The starting design was a 69-residue helical minibinder modelled against an Imm61 family immunity protein from an unclassified Demequina, possibly a single domain of that protein.

Target sequence: MRDHVLATLAAWAAQVGYTRIVDDGAVLIADEGGEIRFYGRRQDAGWALSKAERAEDETLLMVASDVTNIERYLIQHLGWGVRRRLGLSQIQLPYELDHVADGYRIDVVSDDWADLVDSATGQTVAGFRHVSVPYEAVSFSWYADVEPETLRTWLTDPRGGGRLQRFVGAQ

Starting design: MEEIEEKLKKKGFDEAEIEKFIELYEAMARKRGMSPESAYAYFLHIVFVYSKKELVEFYRDNKDEFLEQ

In silico complex, binder last:
């Protein structure tokens, strides 16, 4: 997982001041100075993505059996900064429960965790931590099936590429 | 609103910076027609997901549109 994610993310992350970290730890990327760090860790049935700021402990953000979903999340998360750097209007993905993308449903597991489920197969795409509303799971449903290369292309399109086009400057 | 303030303090914002961020949040919620519940949940989520550096950029990107000059 680390080598694949690092190879496909390096140029994208560099645009917003994140560098690839290669060491004995689980750090995938960190900003200049190491203040913000994203970690990828193997877990029983897949991979866990967590984040730490400054001296704080890691906070688990998501788990996914397919490492490509970790890659999708990081691409989208960093995409706001990429669009800002390019002077493009921001993309605001839907986040409320009734706006989950067609073909998916949200299984709220607890007050801080929700699973995004493919409705046709019943398989869990990824699980996400949340604070009050499972916004990340809903938002992820809109790019869960997009190839990472395509997602990067869409996020650099001034009008928002593909399905994201409808969310440029939304609200 | 105390939870948002606590999270901002943990990220290293001082009281004046926190007041500016709250001013922006309230202005955005008003202009976008968000219910108080939706606005609170949305901004709590934003503060959870983004670092201090990203939140500073968020403020700079949005202050001119949502705050009077």
């Amino acid at each position: 997982m680390r080598d694949h994610v690092l190879a496909t993310l390096a140029a994208w992350a560099a645009q917003v001041g994140y560098t690839r970290i290669v060491d004995d730890g689980a750090v995938l990327i960190a900003d200049e100075g190491g203040e913000i760090r994203f970690y990828g860790r193997r877990q029983d049935a897949g991979w866990a993505l967590s984040k730490a700021e400054r001296a704080e402990d890691e906070t688990l953000l998501m788990v996914a059996s397919d490492v490509t979903n970790i890659e999708r999340y990081l691409i989208q998360h960093l995409g706001w900064g990429v669009r800002r750097r390019l002077g493009l209007s921001q993309i605001q993905l839907p986040y409320e429960l009734d706006h989950v993308a067609d073909g998916y449903r949200i299984d709220v597991v607890s007050d801080d965790w929700a699973d995004l489920v493919d409705s046709a197969t019943g398989q869990t795409v990824a699980g996400f931590r949340h604070v009050s509303v499972p916004y990340e799971a809903v938002s992820f449903s809109w790019y869960a099936d997009v190839e990472p290369e395509t997602l990067r292309t869409w996020l650099t399109d001034p009008r928002g590429g593909g399905r994201l086009q409808r969310f440029v400057g939304a609200q | 609103m105390e939870e948002i303030e606590e999270k901002l303090k943990k990220k290293g914002f001082d009281e004046a910076e926190i007041e500016k961020f709250i001013e922006l949040y309230e202005a955005m919620a008003r202009k976008r027609g968000m219910s108080p519940e939706s606005a609170y949940a949305y901004f709590l989520h934003i503060v959870f997901v983004y670092s201090k550096k990203e939140l500073v950029e968020f403020y700079r990107d949005n202050k001119d549109e949502f705050l009077e000059q």

All structures were models, and every verdict on binding was a prediction drawn from a computed interface score, not a measurement.

The binder's third helix lay across the site, with Ala41, Tyr42, Leu44, His45 and Phe48 against a surface that included target Tyr95, Val131, Val133 and Tyr135. On the fourth helix, Glu54 paired with target Lys51, and Glu57 and Asp61 met target Arg84. Each round mutated the template, the best design so far, and was compared with it. Residues below are the binder's unless assigned to the target.

Round 1 combined K11Q and E54R. Lys11, in the first helix, had formed a salt bridge with target Glu53, and Glu54 another with target Lys51. Predicted affinity was much lower, and the complex could not be modelled reliably. Removing two charge pairs while placing arginine near a lysine was a plausible cause.

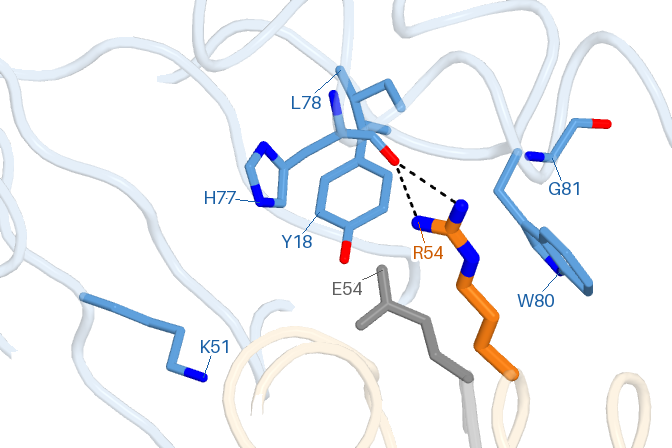
E54R near target Tyr18, Lys51, His77 and Trp80, with the old side chain gray, the new one orange and target residues blue. Throughout, dashed lines are the polar contacts of just the one model drawn; some don't hold up in repeat predictions, and the text doesn't count them.

Round 2 paired K11L with F48L, replacing the same lysine and a ring that rested on target Thr59, Leu61, Arg129 and Val131. The variant was inferior by the score, and its placement was uncertain. Leucine cannot form a salt bridge and covers less surface than phenylalanine, so either mutation could have contributed.

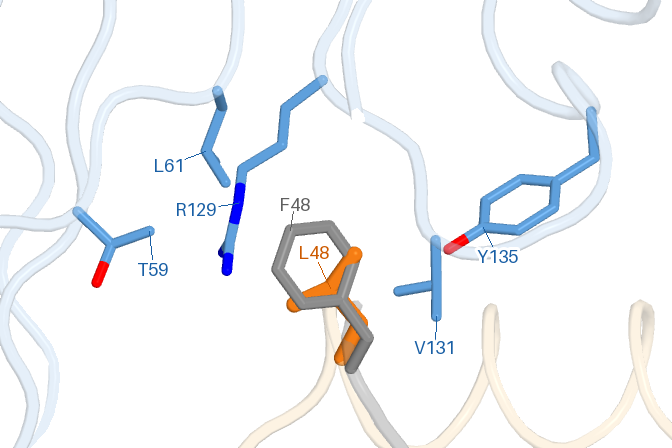
F48L among target Thr59, Leu61, Arg129 and Val131.

Round 3 tested S38P and E54S. Ser38, in the third helix, had only grazed target Glu96, while Glu54 held its bridge to target Lys51. A large predicted loss followed, with no dependable binding position. Serine gave up the charge pair, and proline may have disturbed the helix.

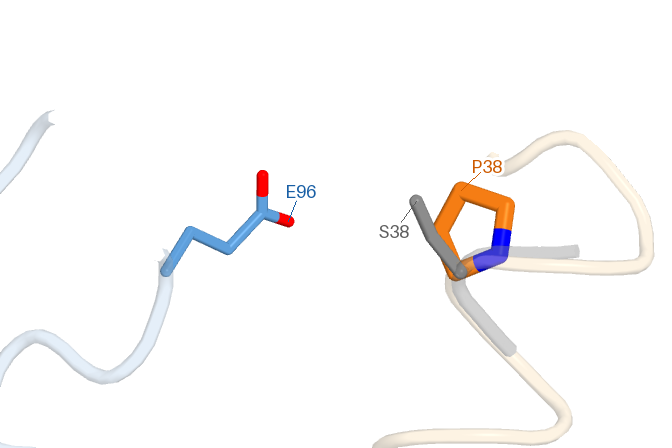
S38P near target Glu96, with the variant laid onto the template's pose.

Round 4 introduced Y42F and V49Y in the third helix. Tyr42 had hydrogen-bonded to target Gln92 and packed against it and target Tyr95 and Tyr135; Val49 had made a backbone hydrogen bond to target Lys51. The pair was superior by the score and became the template. Phe42 still met target Gln92 and Tyr95, while Tyr49 reached target Leu61, His77 and Glu136. Ser38 and Ala41 also engaged target Tyr95. The larger ring at 49 probably filled space left by valine, although the two mutations were not separated.

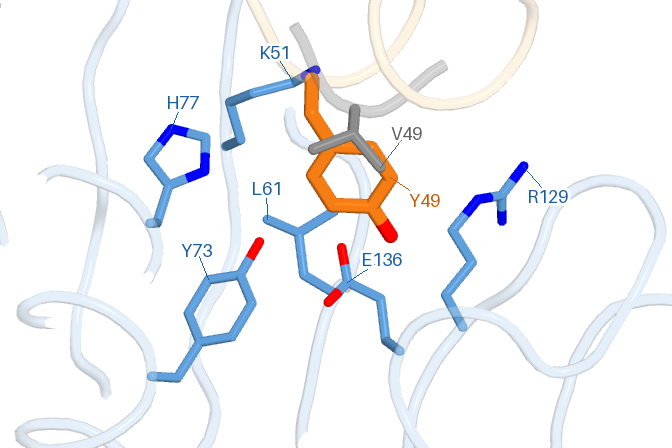
V49Y among target Lys51, Leu61, His77, Arg129 and Glu136.

In round 5, Y49D replaced that ring, and E65T changed a fourth-helix residue that brushed target Gln171. The predicted effect was strongly negative. Asp49 made a backbone hydrogen bond to target Lys51 but sat close to target Glu136, and Thr65 made no stable contact. Exchanging aromatic packing for repulsion between two acids was the likelier cause.

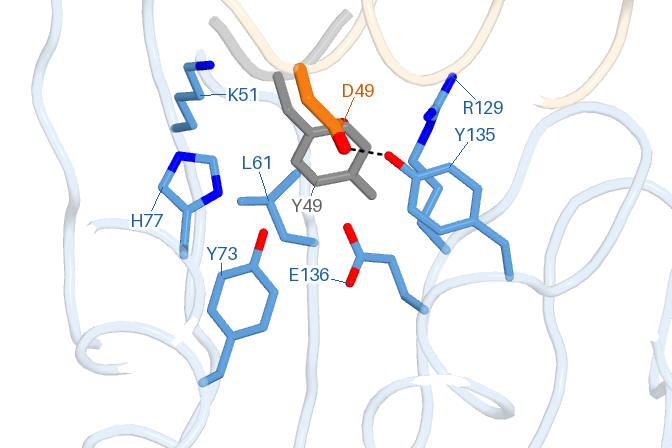
Y49D near target Lys51, Leu61, His77 and Glu136.

Round 6 tested Y50I alone, in the loop after the third helix, where the tyrosine lay against target His77. Predicted affinity fell. Ile50 only skimmed target Lys51 and Glu53, and Phe48 lost contact with target Leu61. A short, branched side chain apparently could not stand in for a flat ring.

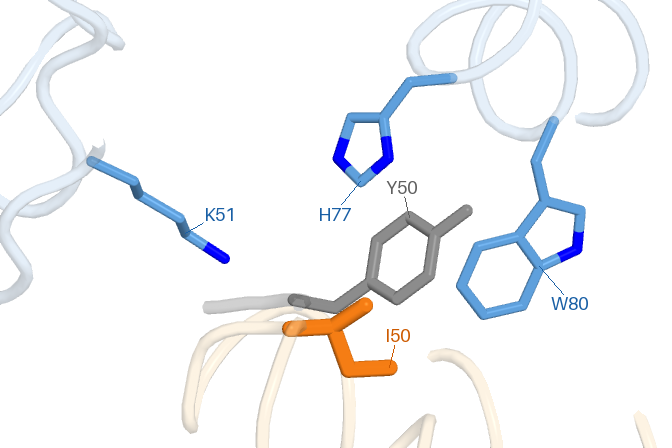
Y50I with target Lys51, His77 and Trp80.

Round 7 made M28R in the second helix, where methionine had no lasting contact with the target. The result was a predicted loss. Arg28 made none either, but Ser38 and Ala41 let go of target Tyr95. The effect was presumably indirect, perhaps through the binder's own packing.

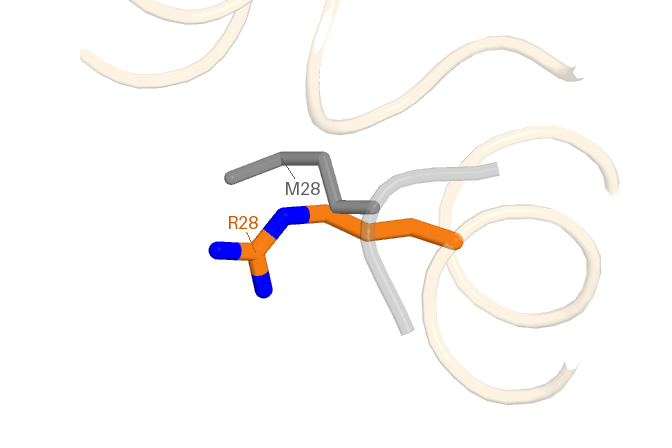
M28R, with no target residue close enough to be drawn.

Round 8 combined A41M and F42S. Ala41 had sat against target Tyr95 and Val133, and Phe42 against target Gln92 and Tyr95. The variant was far inferior by the score. Met41 kept only the valine contact, and Ser42 scarcely reached the target. Both had lost their packing on target Tyr95, which probably mattered.

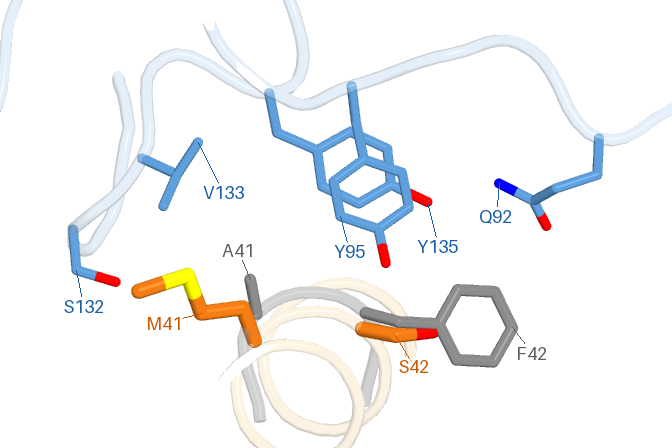
A41M and F42S near target Gln92, Tyr95, Val133 and Tyr135.

Round 9 joined K31F, at a second-helix position without steady target contact, to E57K, at a glutamate bridged to target Arg84. Predicted affinity dropped sharply, and the model found no reliable arrangement. Turning attraction to the arginine into repulsion was a likely reason, though K31F may have contributed.

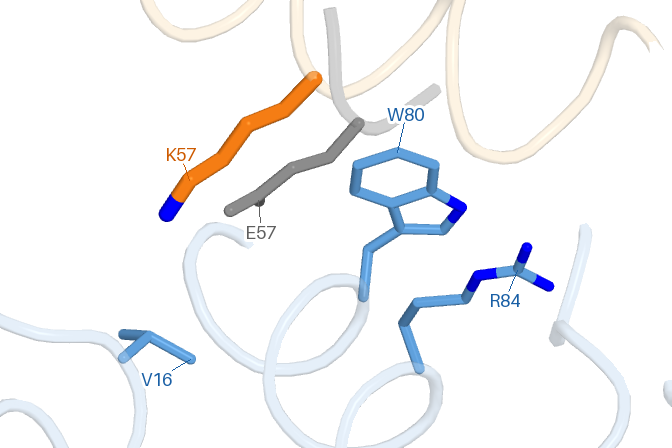
E57K near target Trp80 and Arg84.

Round 10 applied F42K and H45I. Phe42 had packed on target Gln92 and Tyr95, while His45 lay against target Tyr135 and Glu136 and hydrogen-bonded to the latter. The predicted loss was large. Lys42 still reached both partners, hydrogen-bonding to the glutamine, but Ile45 hardly touched target Glu136. This pointed toward position 45, since isoleucine offers neither a ring nor a side-chain hydrogen bond.

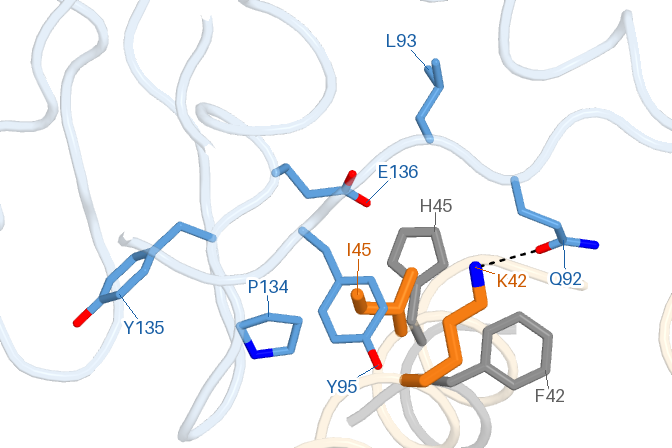
F42K and H45I near target Gln92, Tyr95, Tyr135 and Glu136.

Round 11 paired H45I with S51V, replacing the same histidine and a loop serine that touched target Ile36. The predicted effect was strongly negative, and the binder's position was unresolved. Losing the histidine again offered an explanation, but the valine's share was unknown.

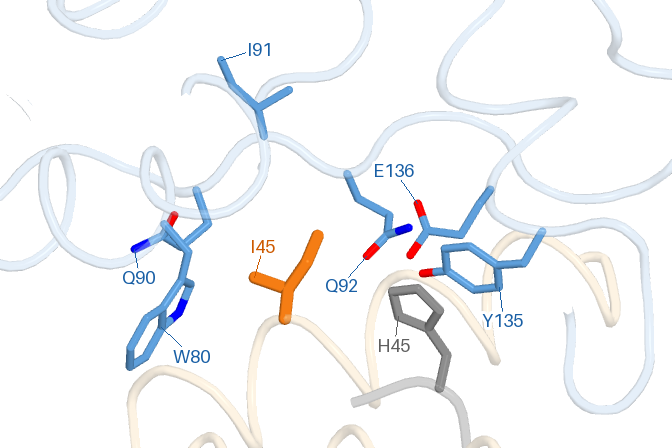
H45I near target Gln92, Tyr135 and Glu136, with the variant laid onto the template's pose.

Round 12 tested H45N and E65K, at the histidine on target Tyr135 and Glu136 and the glutamate at the edge of target Gln171. Predicted affinity was lower. Asn45 merely brushed target Ser132 and Val133, and Lys65 stayed marginal. Although polar, asparagine seemed too short to preserve the histidine's contacts.

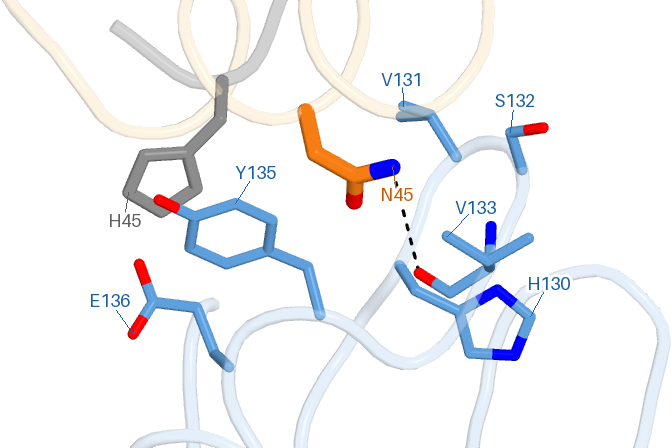
H45N near target Ser132, Val133, Tyr135 and Glu136.

Round 13 made Y50F, removing the hydroxyl from the loop ring that lay on target His77. This gave a predicted gain, and the variant became the template. Phe50 packed on target Trp80 instead, although Phe48 left target Leu61 and Glu54 lost a hydrogen bond to target Tyr18. Together with Y50I, this suggested that the position suited an aromatic ring, and that a fully nonpolar one better matched the tryptophan.

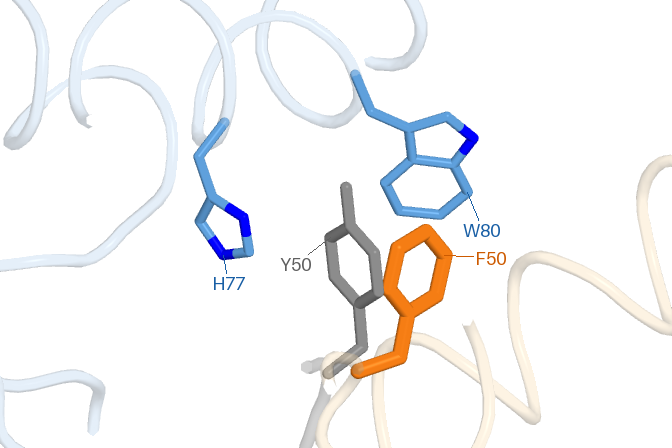
Y50F beside target His77 and Trp80.

Round 14 tested H45N alone, with His45 still packed on target Tyr135 and bonded to target Glu136. The variant was far inferior by the score. Asn45 touched target Val131 and Tyr135 but not the glutamate. Ser38 and Ala41 left target Tyr95, and Phe50 moved from target Trp80 back to His77. The histidine thus mattered in its own right, probably by helping to seat the whole helix.

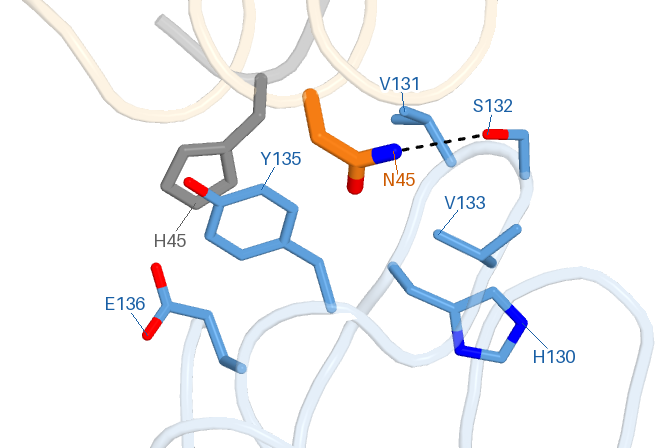
H45N beside target Val131, Tyr135 and Glu136.

In round 15, H45N, at the same contact with target Tyr135 and Glu136, was joined by F66Y, at a fourth-helix position with no steady target contact. A large predicted loss resulted. Asn45 retained only target Tyr135, Tyr66 grazed target Gln171, and Ser38 and Ala41 again left target Tyr95. The added hydroxyl evidently did not compensate for the histidine.

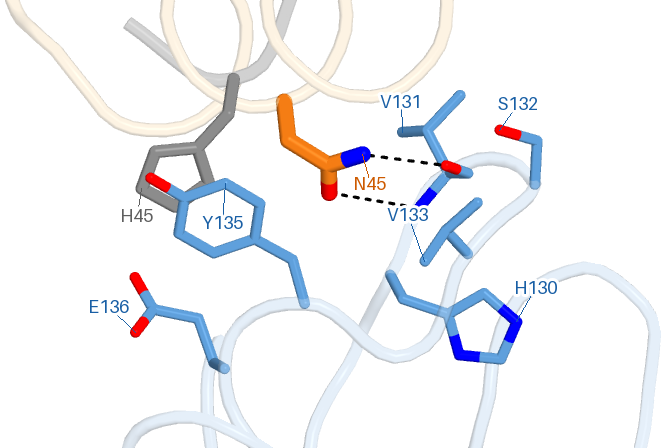
H45N shown with target Val133, Tyr135 and Glu136.

Round 16 combined K11R and A41D. Lys11 had bridged to target Glu53 and made a backbone hydrogen bond to target Arg54; Ala41 had packed on target Tyr95 and Val133. The predicted effect was negative. Arg11 kept both interactions but approached the like charge of target Lys51. Asp41 hydrogen-bonded to target Ser132 and lost the tyrosine contact. Repulsion at 11, or an acid on the largely nonpolar patch at 41, could have been responsible.

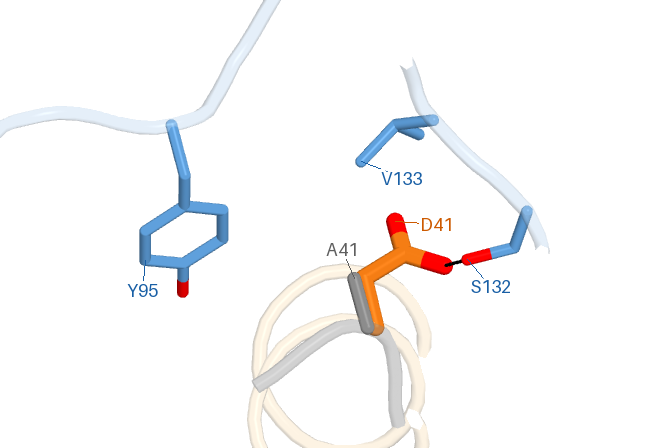
A41D near target Tyr95, Ser132 and Val133.

Round 17 repeated M28R on the newer template, where Met28 still made no steady target contact. Predicted affinity was much lower. Arg28 now packed on target Gln171 and hydrogen-bonded to its backbone, but Ala41 lost target Tyr95 and Glu54 lost target Trp80. As in round 7, the arginine may have unsettled the main interface, and the added contact did not make up for it.

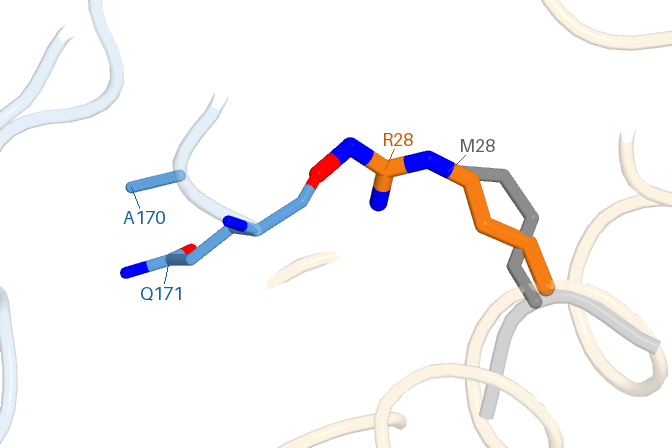
M28R near target Ala170 and Gln171.

Round 18 introduced E3K and E65K. Glu3, in the first helix, had no stable target contact, and Glu65 only brushed target Gln171. The variant was superior by the score and became the template. Neither lysine held a contact, so the interface did not explain the result. A less negative overall charge may have helped, but neither mutation was tested alone.

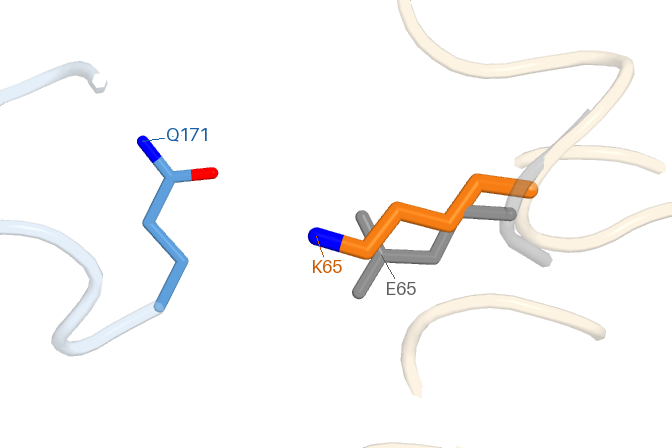
E65K near target Gln171.

Round 19 made E57D, shortening a glutamate that packed on target Trp80 and Arg84 and formed a salt bridge with the arginine. Predicted affinity was essentially unchanged, and the template was retained. Asp57 preserved these contacts, although Arg32 lost a hydrogen bond to the backbone of target Gln171. Together with round 9, this suggested that charge mattered more than length.

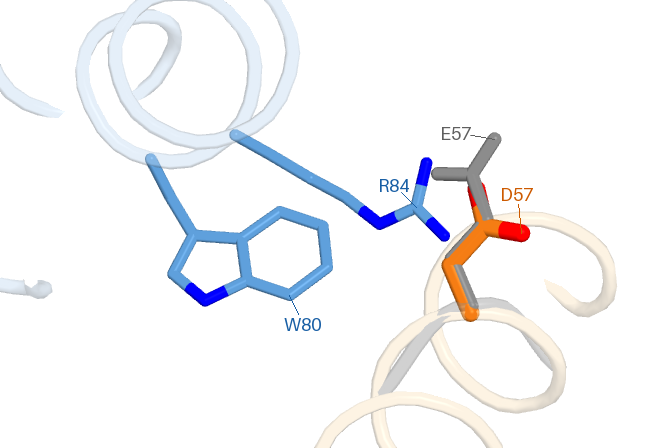
E57D beside target Trp80 and Arg84.

The best design came from round 18 and carried E3K, Y42F, V49Y, Y50F and E65K. It was far superior to the start by the score, and its interface was modelled with confidence.

Final design: MEKIEEKLKKKGFDEAEIEKFIELYEAMARKRGMSPESAYAFFLHIVFYFSKKELVEFYRDNKDKFLEQ

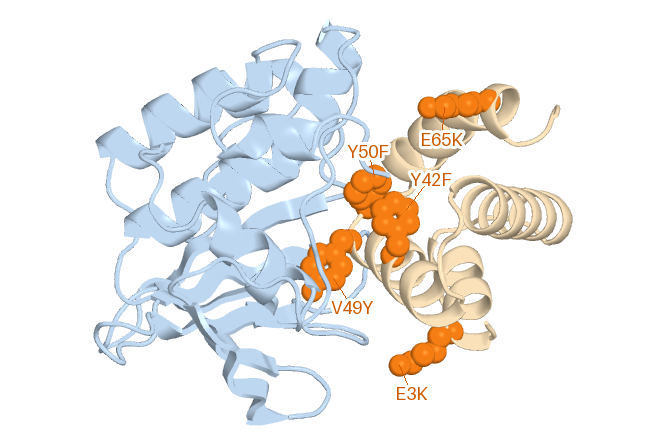
The whole final complex, with the target pale blue, the binder pale orange and the side chains that differ from the start as orange spheres.

The predictions favored a third helix presenting rings and small nonpolar groups. The best-supported requirement was His45, against target Tyr135 and Glu136, as every variant with asparagine or isoleucine there was inferior by the score. Around it, the preferred design placed Ala41 and Phe42 on target Tyr95, Leu44 and Phe48 on target Val131, and Tyr49 against target Glu136, hydrogen-bonded to the backbone of target Arg129. In the following loop, phenylalanine at 50 on target Trp80 was favored over both tyrosine and isoleucine.

At the edges, the predictions favored complementary charges: Lys11 for target Glu53, and acids at 57 and 61 for target Arg84, with either glutamate or aspartate serving at 57. Glu54, which ended against target Trp80, was also best kept. They disfavored arginine at 28 and, on the weaker evidence of paired mutations, acids at 41 or 49, positive charges at 54 or 57, proline at 38, serine at 42 and leucine at 48.